# Side-chain choices for a nanobody against a bacterial VOC domain protein

The target is a bacterial VOC domain-containing protein, and the sequence shown may be just one domain of it.

Target sequence: MIGYVMLGTKDLARGAKFYDAIAEELGAKRLMEDKQLIVWGKPGSKADFSLTYPWDQDPASVGNGTMVAIEAASKEQVDRIYEIAMANGASDEGAPGQRFETFYAGYFRDLDGNKLNVYYSSMSA

The site combines strands and loops, with aromatic and methionine side chains lying among polar and charged ones. The binder is a nanobody that reaches it with all three CDR loops and part of its framework.

Starting nanobody: QLQLVESGGGLVQAGGSMRLSCAASRNYHIPLVGWHRQAPGKQRELVAVIFFGEGVMADSVKGRFTISRDNTKNTVYLQMNSLKVEDTAVYYCAASDLMYGETYWGQGTQVTVSS

Folding the sequences together gives this model.
């Protein structure tokens, strides 16, 4: 359904190092880059993630009520991605934990304040 | 603050049916909702969960209970069929806020299955 997500940054080089580290754990890599934007994706996947300077040249800002959710394959991968994010300068928004019996998640903000979570959903009751 | 209100509980004979409802205090759908139950002296257990449009029932009630939602009333239902005395419990609606990872609980509704 979603073809791509774009988040704004005030420092593309700094933001790209952060997302490179997360992308490596997810098996994703940079697919396209220039002075304005960088796109990550998995080879053969259509759902891409982008970090960009705003086109209107105004400083990037965080949309209130927005969040990007990263789906993980296991609780252990949730923990690893959260640890990678924190090691690379993320702000904590809630350490990994069992949020609901079928929903394990950790929450953080990237270096520009964009909110993300990483989650594992077990639909086994 | 999000509040959940259960309704539909009561007394029913074994083999009967009952439908529980969970309504949120805000007039919008909640993506992750579950039904739990707690029998006297037992731990609270998950009975069913719905995540967006996909519902799953616990093995102990599979084939007898169905979780669903009404897209027009922001209400989640637990349809309970072929009720057994062992289904006697307080049934709780719970929901998770996917944005902040917080969980909210209703006050519970008593279901009593008599033989």
């Amino acid at each position: 359904m979603i073809g791509y997500v774009m988040l704004g940054t005030k420092d593309l080089a700094r933001g790209a190092k952060f997302y490179d580290a997360i992308a490596e754990e997810l098996g994703a890599k940079r697919l396209m880059e220039d002075k304005q934007l960088i796109v990550w994706g998995k080879p053969g996947s259509k759902a891409d993630f982008s970090l960009t300077y705003p086109w209107d040249q105004d400083p990037a800002s965080v949309g209130n009520g927005t969040m990007v959710a990263i789906e993980a394959a296991s609780k252990e991968q949730v923990d690893r991605i959260y640890e990678i994010a924190m090691a690379n300068g993320a702000s904590d928004e809630g350490a990994p934990g069992q949020r609901f019996e079928t929903f394990y998640a950790g929450y953080f903000r990237d270096l520009d304040g964009n909110k993300l979570n990483v989650y594992y959903s077990s639909m086994s009751a | 603050q999000l509040q959940l209100v259960e309704s539909g509980g009561g007394l029913v004979q074994a083999g009967g049916s009952m439908r529980l409802s969970c309504a949120a205090s805000r007039n919008y759908h909640i993506p992750l909702v579950g039904w739990h139950r707690q029998a006297p002296g037992k731990q609270r257990e998950l009975v069913a969960v719905i995540f967006f449009g996909e519902g799953v029932m616990a093995d102990s009630v599979k084939g007898r209970f169905t979780i669903s939602r009404d897209n027009t009333k922001n209400t989640v239902y637990l349809q309970m069929n072929s009720l057994k005395v062992e289904d006697t419990a307080v049934y709780y609606c719970a929901a998770s806020d996917l944005m902040y990872g917080e969980t909210y609980w209703g006050q519970g509704t008593q279901v009593t299955v008599s033989s």

All structures here, and all verdicts on whether a substitution strengthens binding, weakens it or leaves it alone, come from computation rather than measurement. Numbering is sequential along each chain and follows no antibody scheme. Every substitution is in the binder, and each candidate is made from and compared with the running best, initially the starting nanobody.

## CDR1, CDR2 and target F100

What happens with G34→L/V49→W? This candidate comes out behind in the prediction. In the running best, binder G34 in CDR1 only grazes target F100, while binder V49 in CDR2 rests against that ring. With both enlarged, the nanobody cannot be placed reliably on the target. Crowding around the ring is plausible, but the effects of the two substitutions cannot be separated.

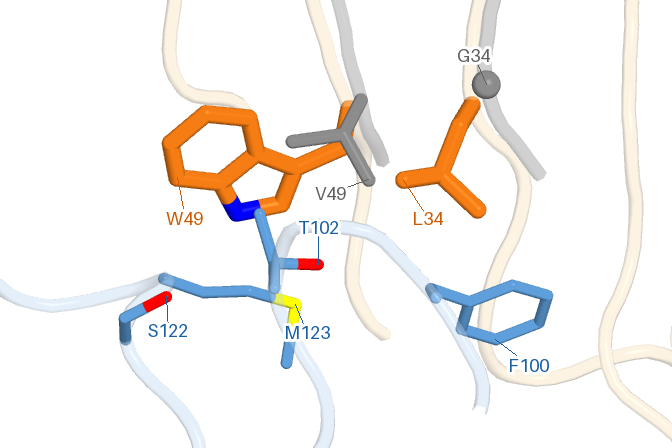
G34→L/V49→W is shown with target F100, T102 and M123, with old side chains gray, new ones orange and target residues blue. Each close-up shows one of several predicted models, with close polar atoms joined by dashes; some don't hold up in repeat predictions, and the text doesn't count them.

How does V49→K fare alone? It underperforms in silico. Valine offers target F100 a short, branched, nonpolar surface, whereas lysine is long and ends in a charge that is costly to bury. That mismatch is a reasonable inference, though the candidate yields no dependable complex to inspect.

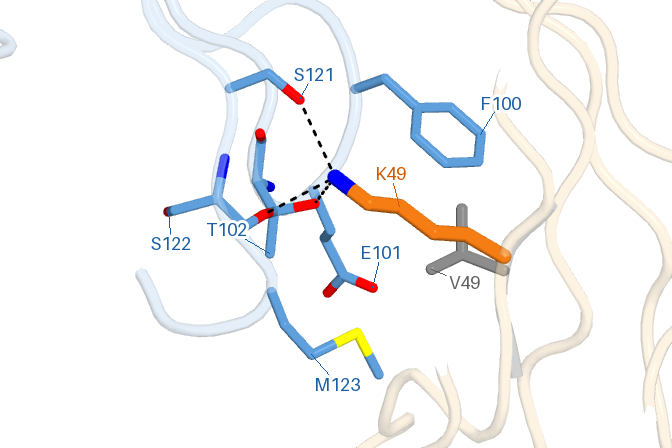
V49→K is shown near target F100, E101 and M123.

## CDR3 and its neighbours around target R99, F100 and Y107

What does E54→L/S96→W do? The pair comes out behind the running best in the prediction. Binder E54 in CDR2 originally just brushes target M123, and binder S96 in CDR3 lies against target F100. The new arrangement is too uncertain to read. Tryptophan may be too bulky for this spot, but replacing the glutamate could also contribute.

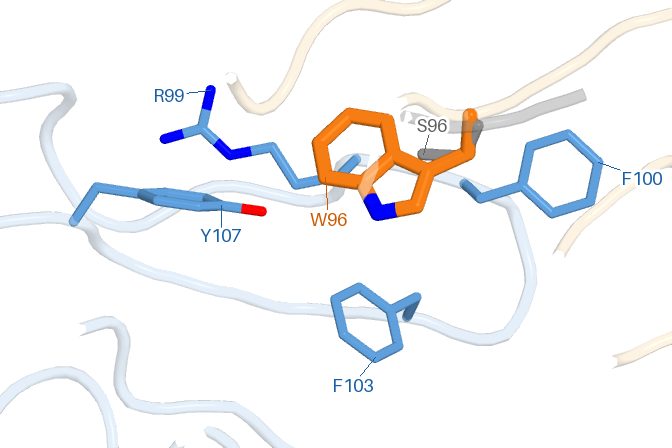
S96→W is shown among target R99, F100, F103 and Y107.

What if two glycines change, as in G34→M/G101→F? The candidate underperforms by a wide margin in silico. Before the change, binder G34 is at the edge of target F100, and the backbone of binder G101 hydrogen-bonds to target Y107. Afterwards, no trustworthy placement emerges. Glycine allows close approach and unusual backbone angles, and large side chains may take away either.

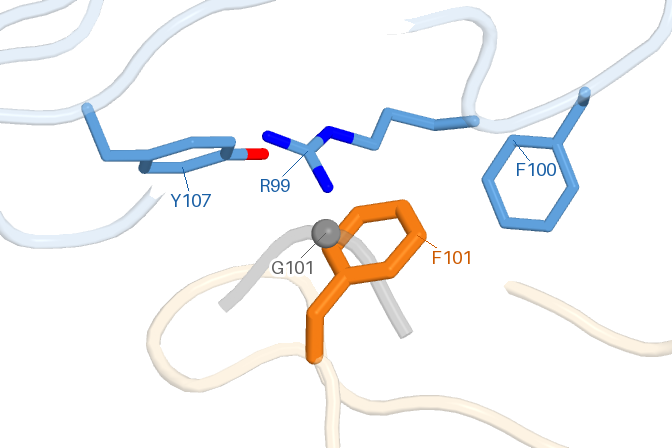
G101→F is shown with target R99, F100 and Y107.

Where does S96→R stand? It comes out far behind in the prediction. A small serine touching target F100 becomes a long, positively charged residue, and the binding geometry is left unresolved. Burying that charge beside an aromatic patch, close to the like charge of target R99, is a possible cause.

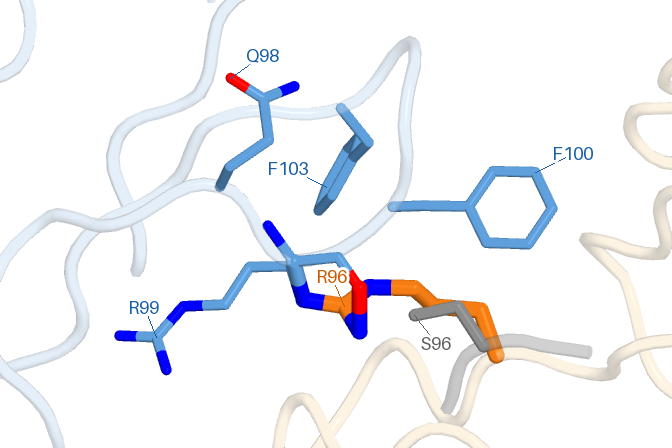
S96→R is shown beside target Q98, R99, F100 and F103.

And S96→L, at the same position? Leucine outperforms serine in silico, and this candidate becomes the running best. Where serine meets only target F100, leucine also reaches target R99 and F103. Its branched hydrocarbon probably fills space between the aromatic rings and the nonpolar stem of the arginine, without bringing a charge into the interface.

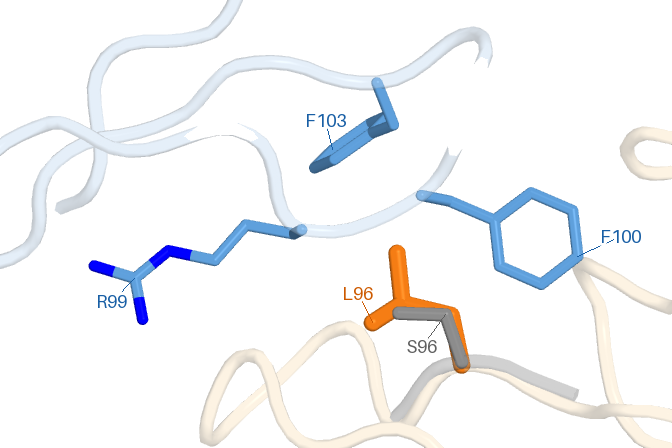
S96→L is shown with target R99, F100 and F103.

## CDR2 and target M123

What comes of V56→A? It comes out ahead in the prediction and is carried forward alongside binder L96. Both valine and alanine at this CDR2 position contact target M123, so the contacts alone do not explain the gain. The smaller side chain may let the methionine settle more comfortably against the nanobody.

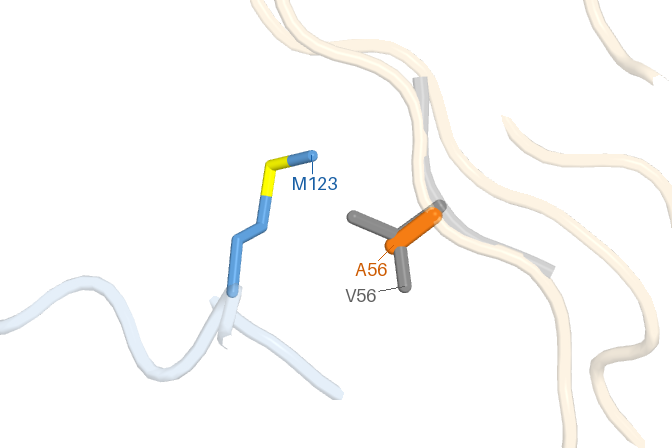
V56→A is shown next to target M123.

## Around the aromatic patch of target F100 and F103

How does A94→M/L96→E compare? In silico, it underperforms heavily. In the running best, binder A94 touches target F100, and binder L96 nestles among target R99, F100 and F103. The candidate has no reliable bound structure. Glutamate might in principle pair with the arginine, but it also puts a charge by the rings, while methionine may overfill the alanine's space. Either substitution could be responsible.

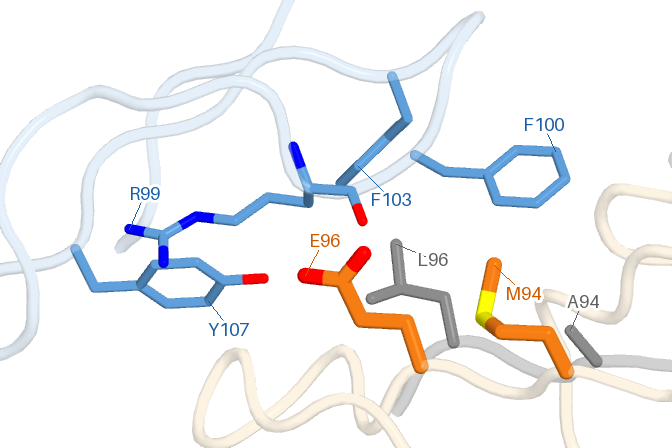
A94→M/L96→E is shown with target R99, F100, F103 and Y107.

What is the effect of L32→Y/G34→A in CDR1? This candidate comes out behind in the prediction. Tyrosine keeps the leucine's contacts with target F100 and F103 and adds a hydrogen bond to target T102. Alanine finds no lasting partner, where glycine skims target F100.

Elsewhere, binder W105 gains contact with target F100, but binder F51 leaves target Y119, binder E54 leaves target M123, and binder T103 loses its hydrogen bond to the backbone of target R99. The interface seems to shift at a cost greater than the new contacts repay.

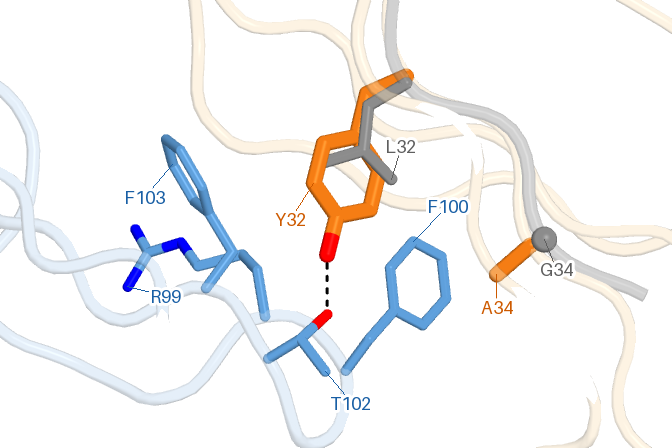
L32→Y/G34→A is shown near target F100, T102 and F103.

How does V49→K fare now that the binder carries A56 and L96? It greatly underperforms the running best in silico. Here the valine lies against target M123, and with lysine the complex again cannot be modelled with confidence. The result in both backgrounds suggests that these nonpolar surroundings suit a compact, uncharged residue.

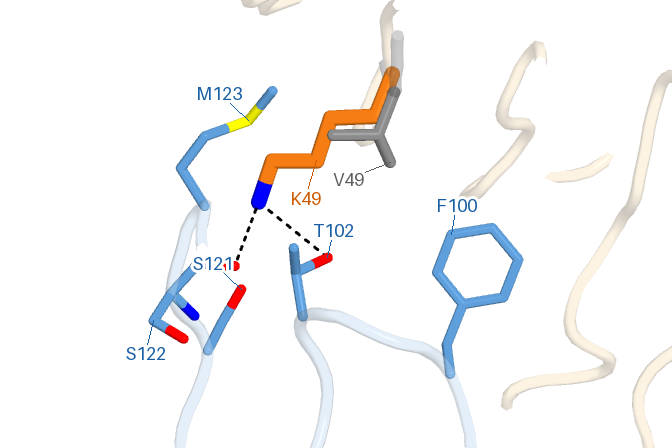
V49→K is shown with target F100, T102, S121 and M123.

What about G34→Y by itself? Tyrosine comes out behind glycine in the prediction. It turns a glancing contact into packing against target F100 and T102, with a hydrogen bond to the latter, and binder W105 also reaches target F100. However, binder L32 loses that ring, and binder T103 loses its bond to the target R99 backbone. The added bulk appears to displace existing contacts, which fits the poorer showing of every candidate that replaces this glycine.

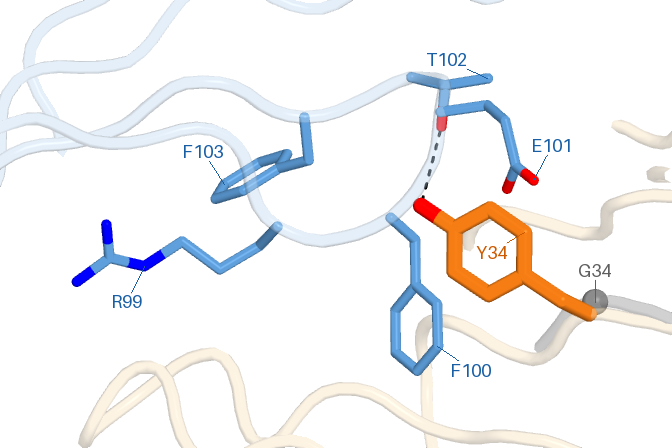
G34→Y is shown among target R99, F100, T102 and F103.

## CDR3 along target Y107 and its neighbours

What follows from L98→G? The candidate comes out far behind in the prediction. Binder L98 leans on target F103 while its backbone hydrogen-bonds to target Y107. Glycine makes only faint contact with target M67, Y107 and N117. The bond from binder G101 to target Y107 also disappears, as does the contact of binder E54 with target M123. The leucine side chain probably helps hold the loop where its backbone can form those bonds.

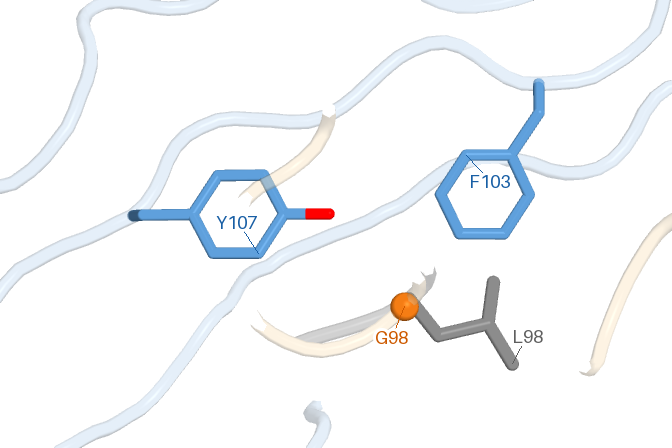
L98→G is shown beside target F103 and Y107.

How does I30→S/T103→V turn out? It outperforms the running best in silico, and both substitutions are kept. Binder position 30 in CDR1 has no persistent target contact with either residue. At binder position 103, valine keeps the threonine's contact with target F100 but gives up the hydrogen bond to the target R99 backbone. A wholly nonpolar side chain may suit the ring better, or serine may suit CDR1, and neither substitution is tested alone.

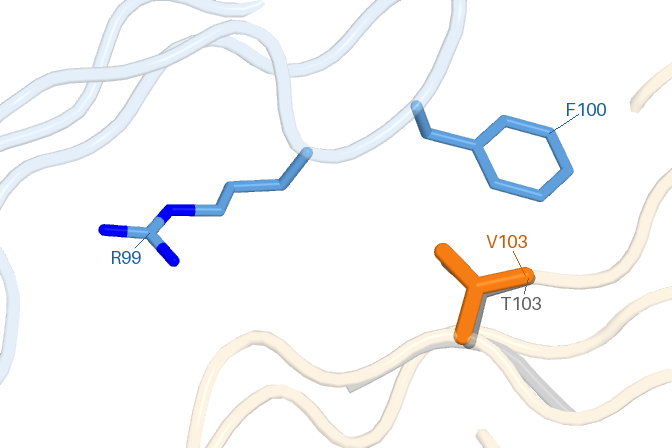
T103→V is shown with target R99 and F100.

What does G101→L bring? It underperforms sharply in silico. Leucine makes contact with target R99 and Y107, but the glycine's backbone hydrogen bond to target Y107 is gone, and binder V103 parts from target F100. Together with the earlier candidate carrying phenylalanine here, this suggests that a large side chain keeps the loop from lying close to the target.

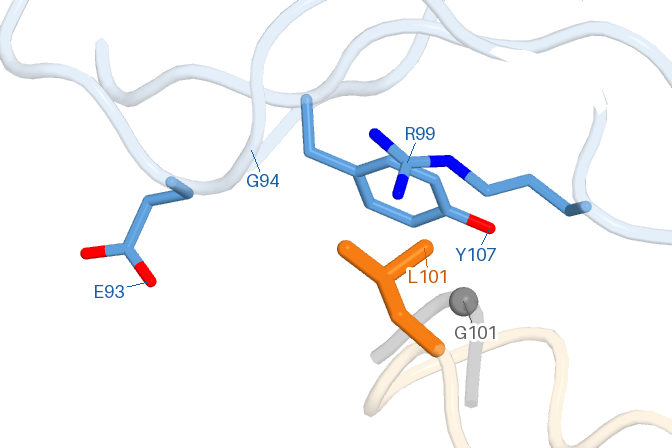
G101→L is shown near target E93, G94, R99 and Y107.

Where does D97→N land? It comes out about level in the prediction, so the running best keeps its aspartate. Both residues make only marginal contact with target Y107. They are similar in shape, and the negative charge appears to matter little at this position.

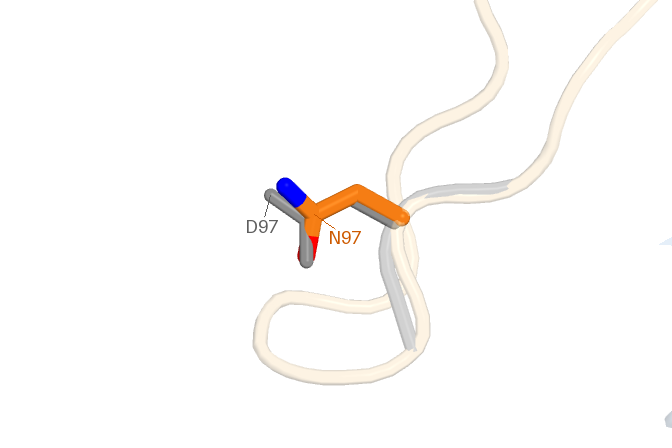
D97→N is shown with no target residue close enough to be drawn.

What results from A94→M/M99→Y? The pair comes out a long way behind in the prediction. Locally, little changes: binder position 94 still touches target F100, and binder Y99 retains the methionine's contacts with target G65, M67 and K115, including the backbone hydrogen bond to that lysine.

The losses lie elsewhere, as binder H36 stops packing against target E101, binder E54 against target M123, and binder L96 against target F100. Methionine at binder position 94 may push its neighbours away, but it is never tested alone, so the tyrosine may share the blame.

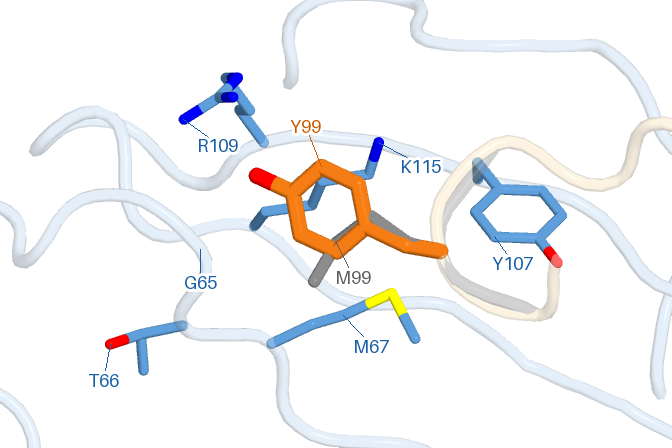
M99→Y is shown with target G65, M67, Y107 and K115.

## The CDR2 edge of the interface

How does E54→D perform? It is roughly on a par with the running best in silico and is not carried forward. Glutamate lies against target M123, while the shorter aspartate keeps the charge but hardly reaches it. That contact therefore seems to contribute little by itself.

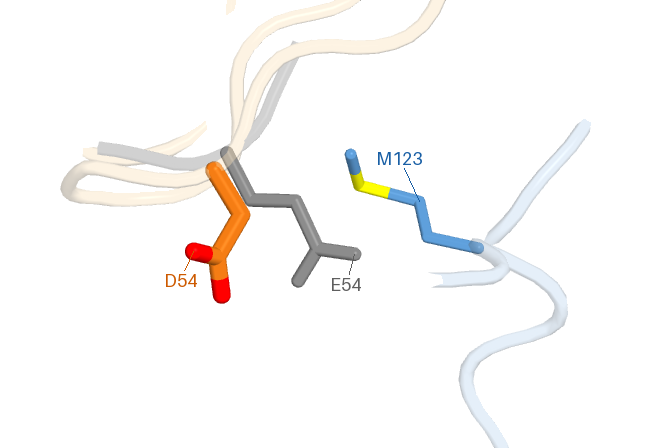
E54→D is shown next to target M123.

## The whole interface

The best design overall carries I30→S/V56→A/S96→L/T103→V. It comes out far ahead of the starting nanobody in the prediction, and its interface is modelled with moderate confidence.

Final nanobody: QLQLVESGGGLVQAGGSMRLSCAASRNYHSPLVGWHRQAPGKQRELVAVIFFGEGAMADSVKGRFTISRDNTKNTVYLQMNSLKVEDTAVYYCAALDLMYGEVYWGQGTQVTVSS

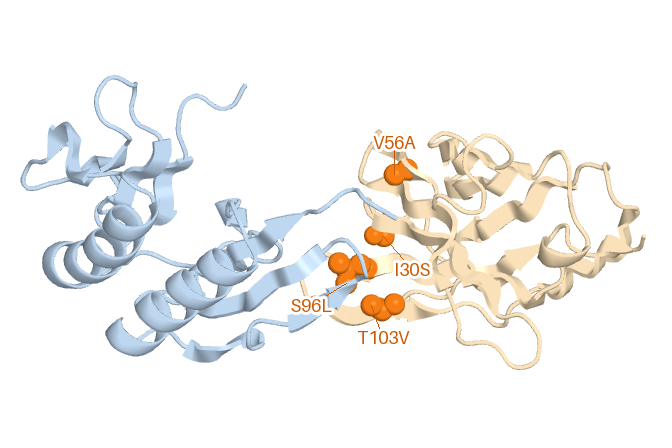
The final complex is shown with the target pale blue, the binder pale orange and the side chains that differ from the start as orange spheres.

Above all, the predictions favor a close, mostly nonpolar fit around target F100 and F103. Binder L32, H36, V49, A94, L96 and V103 surround the first ring, and binder L32, F51, L96 and L98 meet the second. Leucine is the preferred residue among those tried at binder positions 96 and 98, while V103 is supported only together with S30.

They also favor a CDR3 whose backbone can hydrogen-bond to the target, through binder L98 and G101 to target Y107 and through binder M99 to target K115. Near target M123, alanine is preferred to valine at binder position 56. Conservative polar substitutions at binder positions 54 and 97 make little predicted difference.

The choices to avoid, on this evidence, are long charged side chains at binder positions 49 and 96, bulk in place of binder G34 or G101, and removal of the binder L98 side chain. Enlarging binder A94 is also suspect, though seen only in pairs. Added contacts are favored when they leave the existing aromatic packing and CDR3 backbone bonds in place.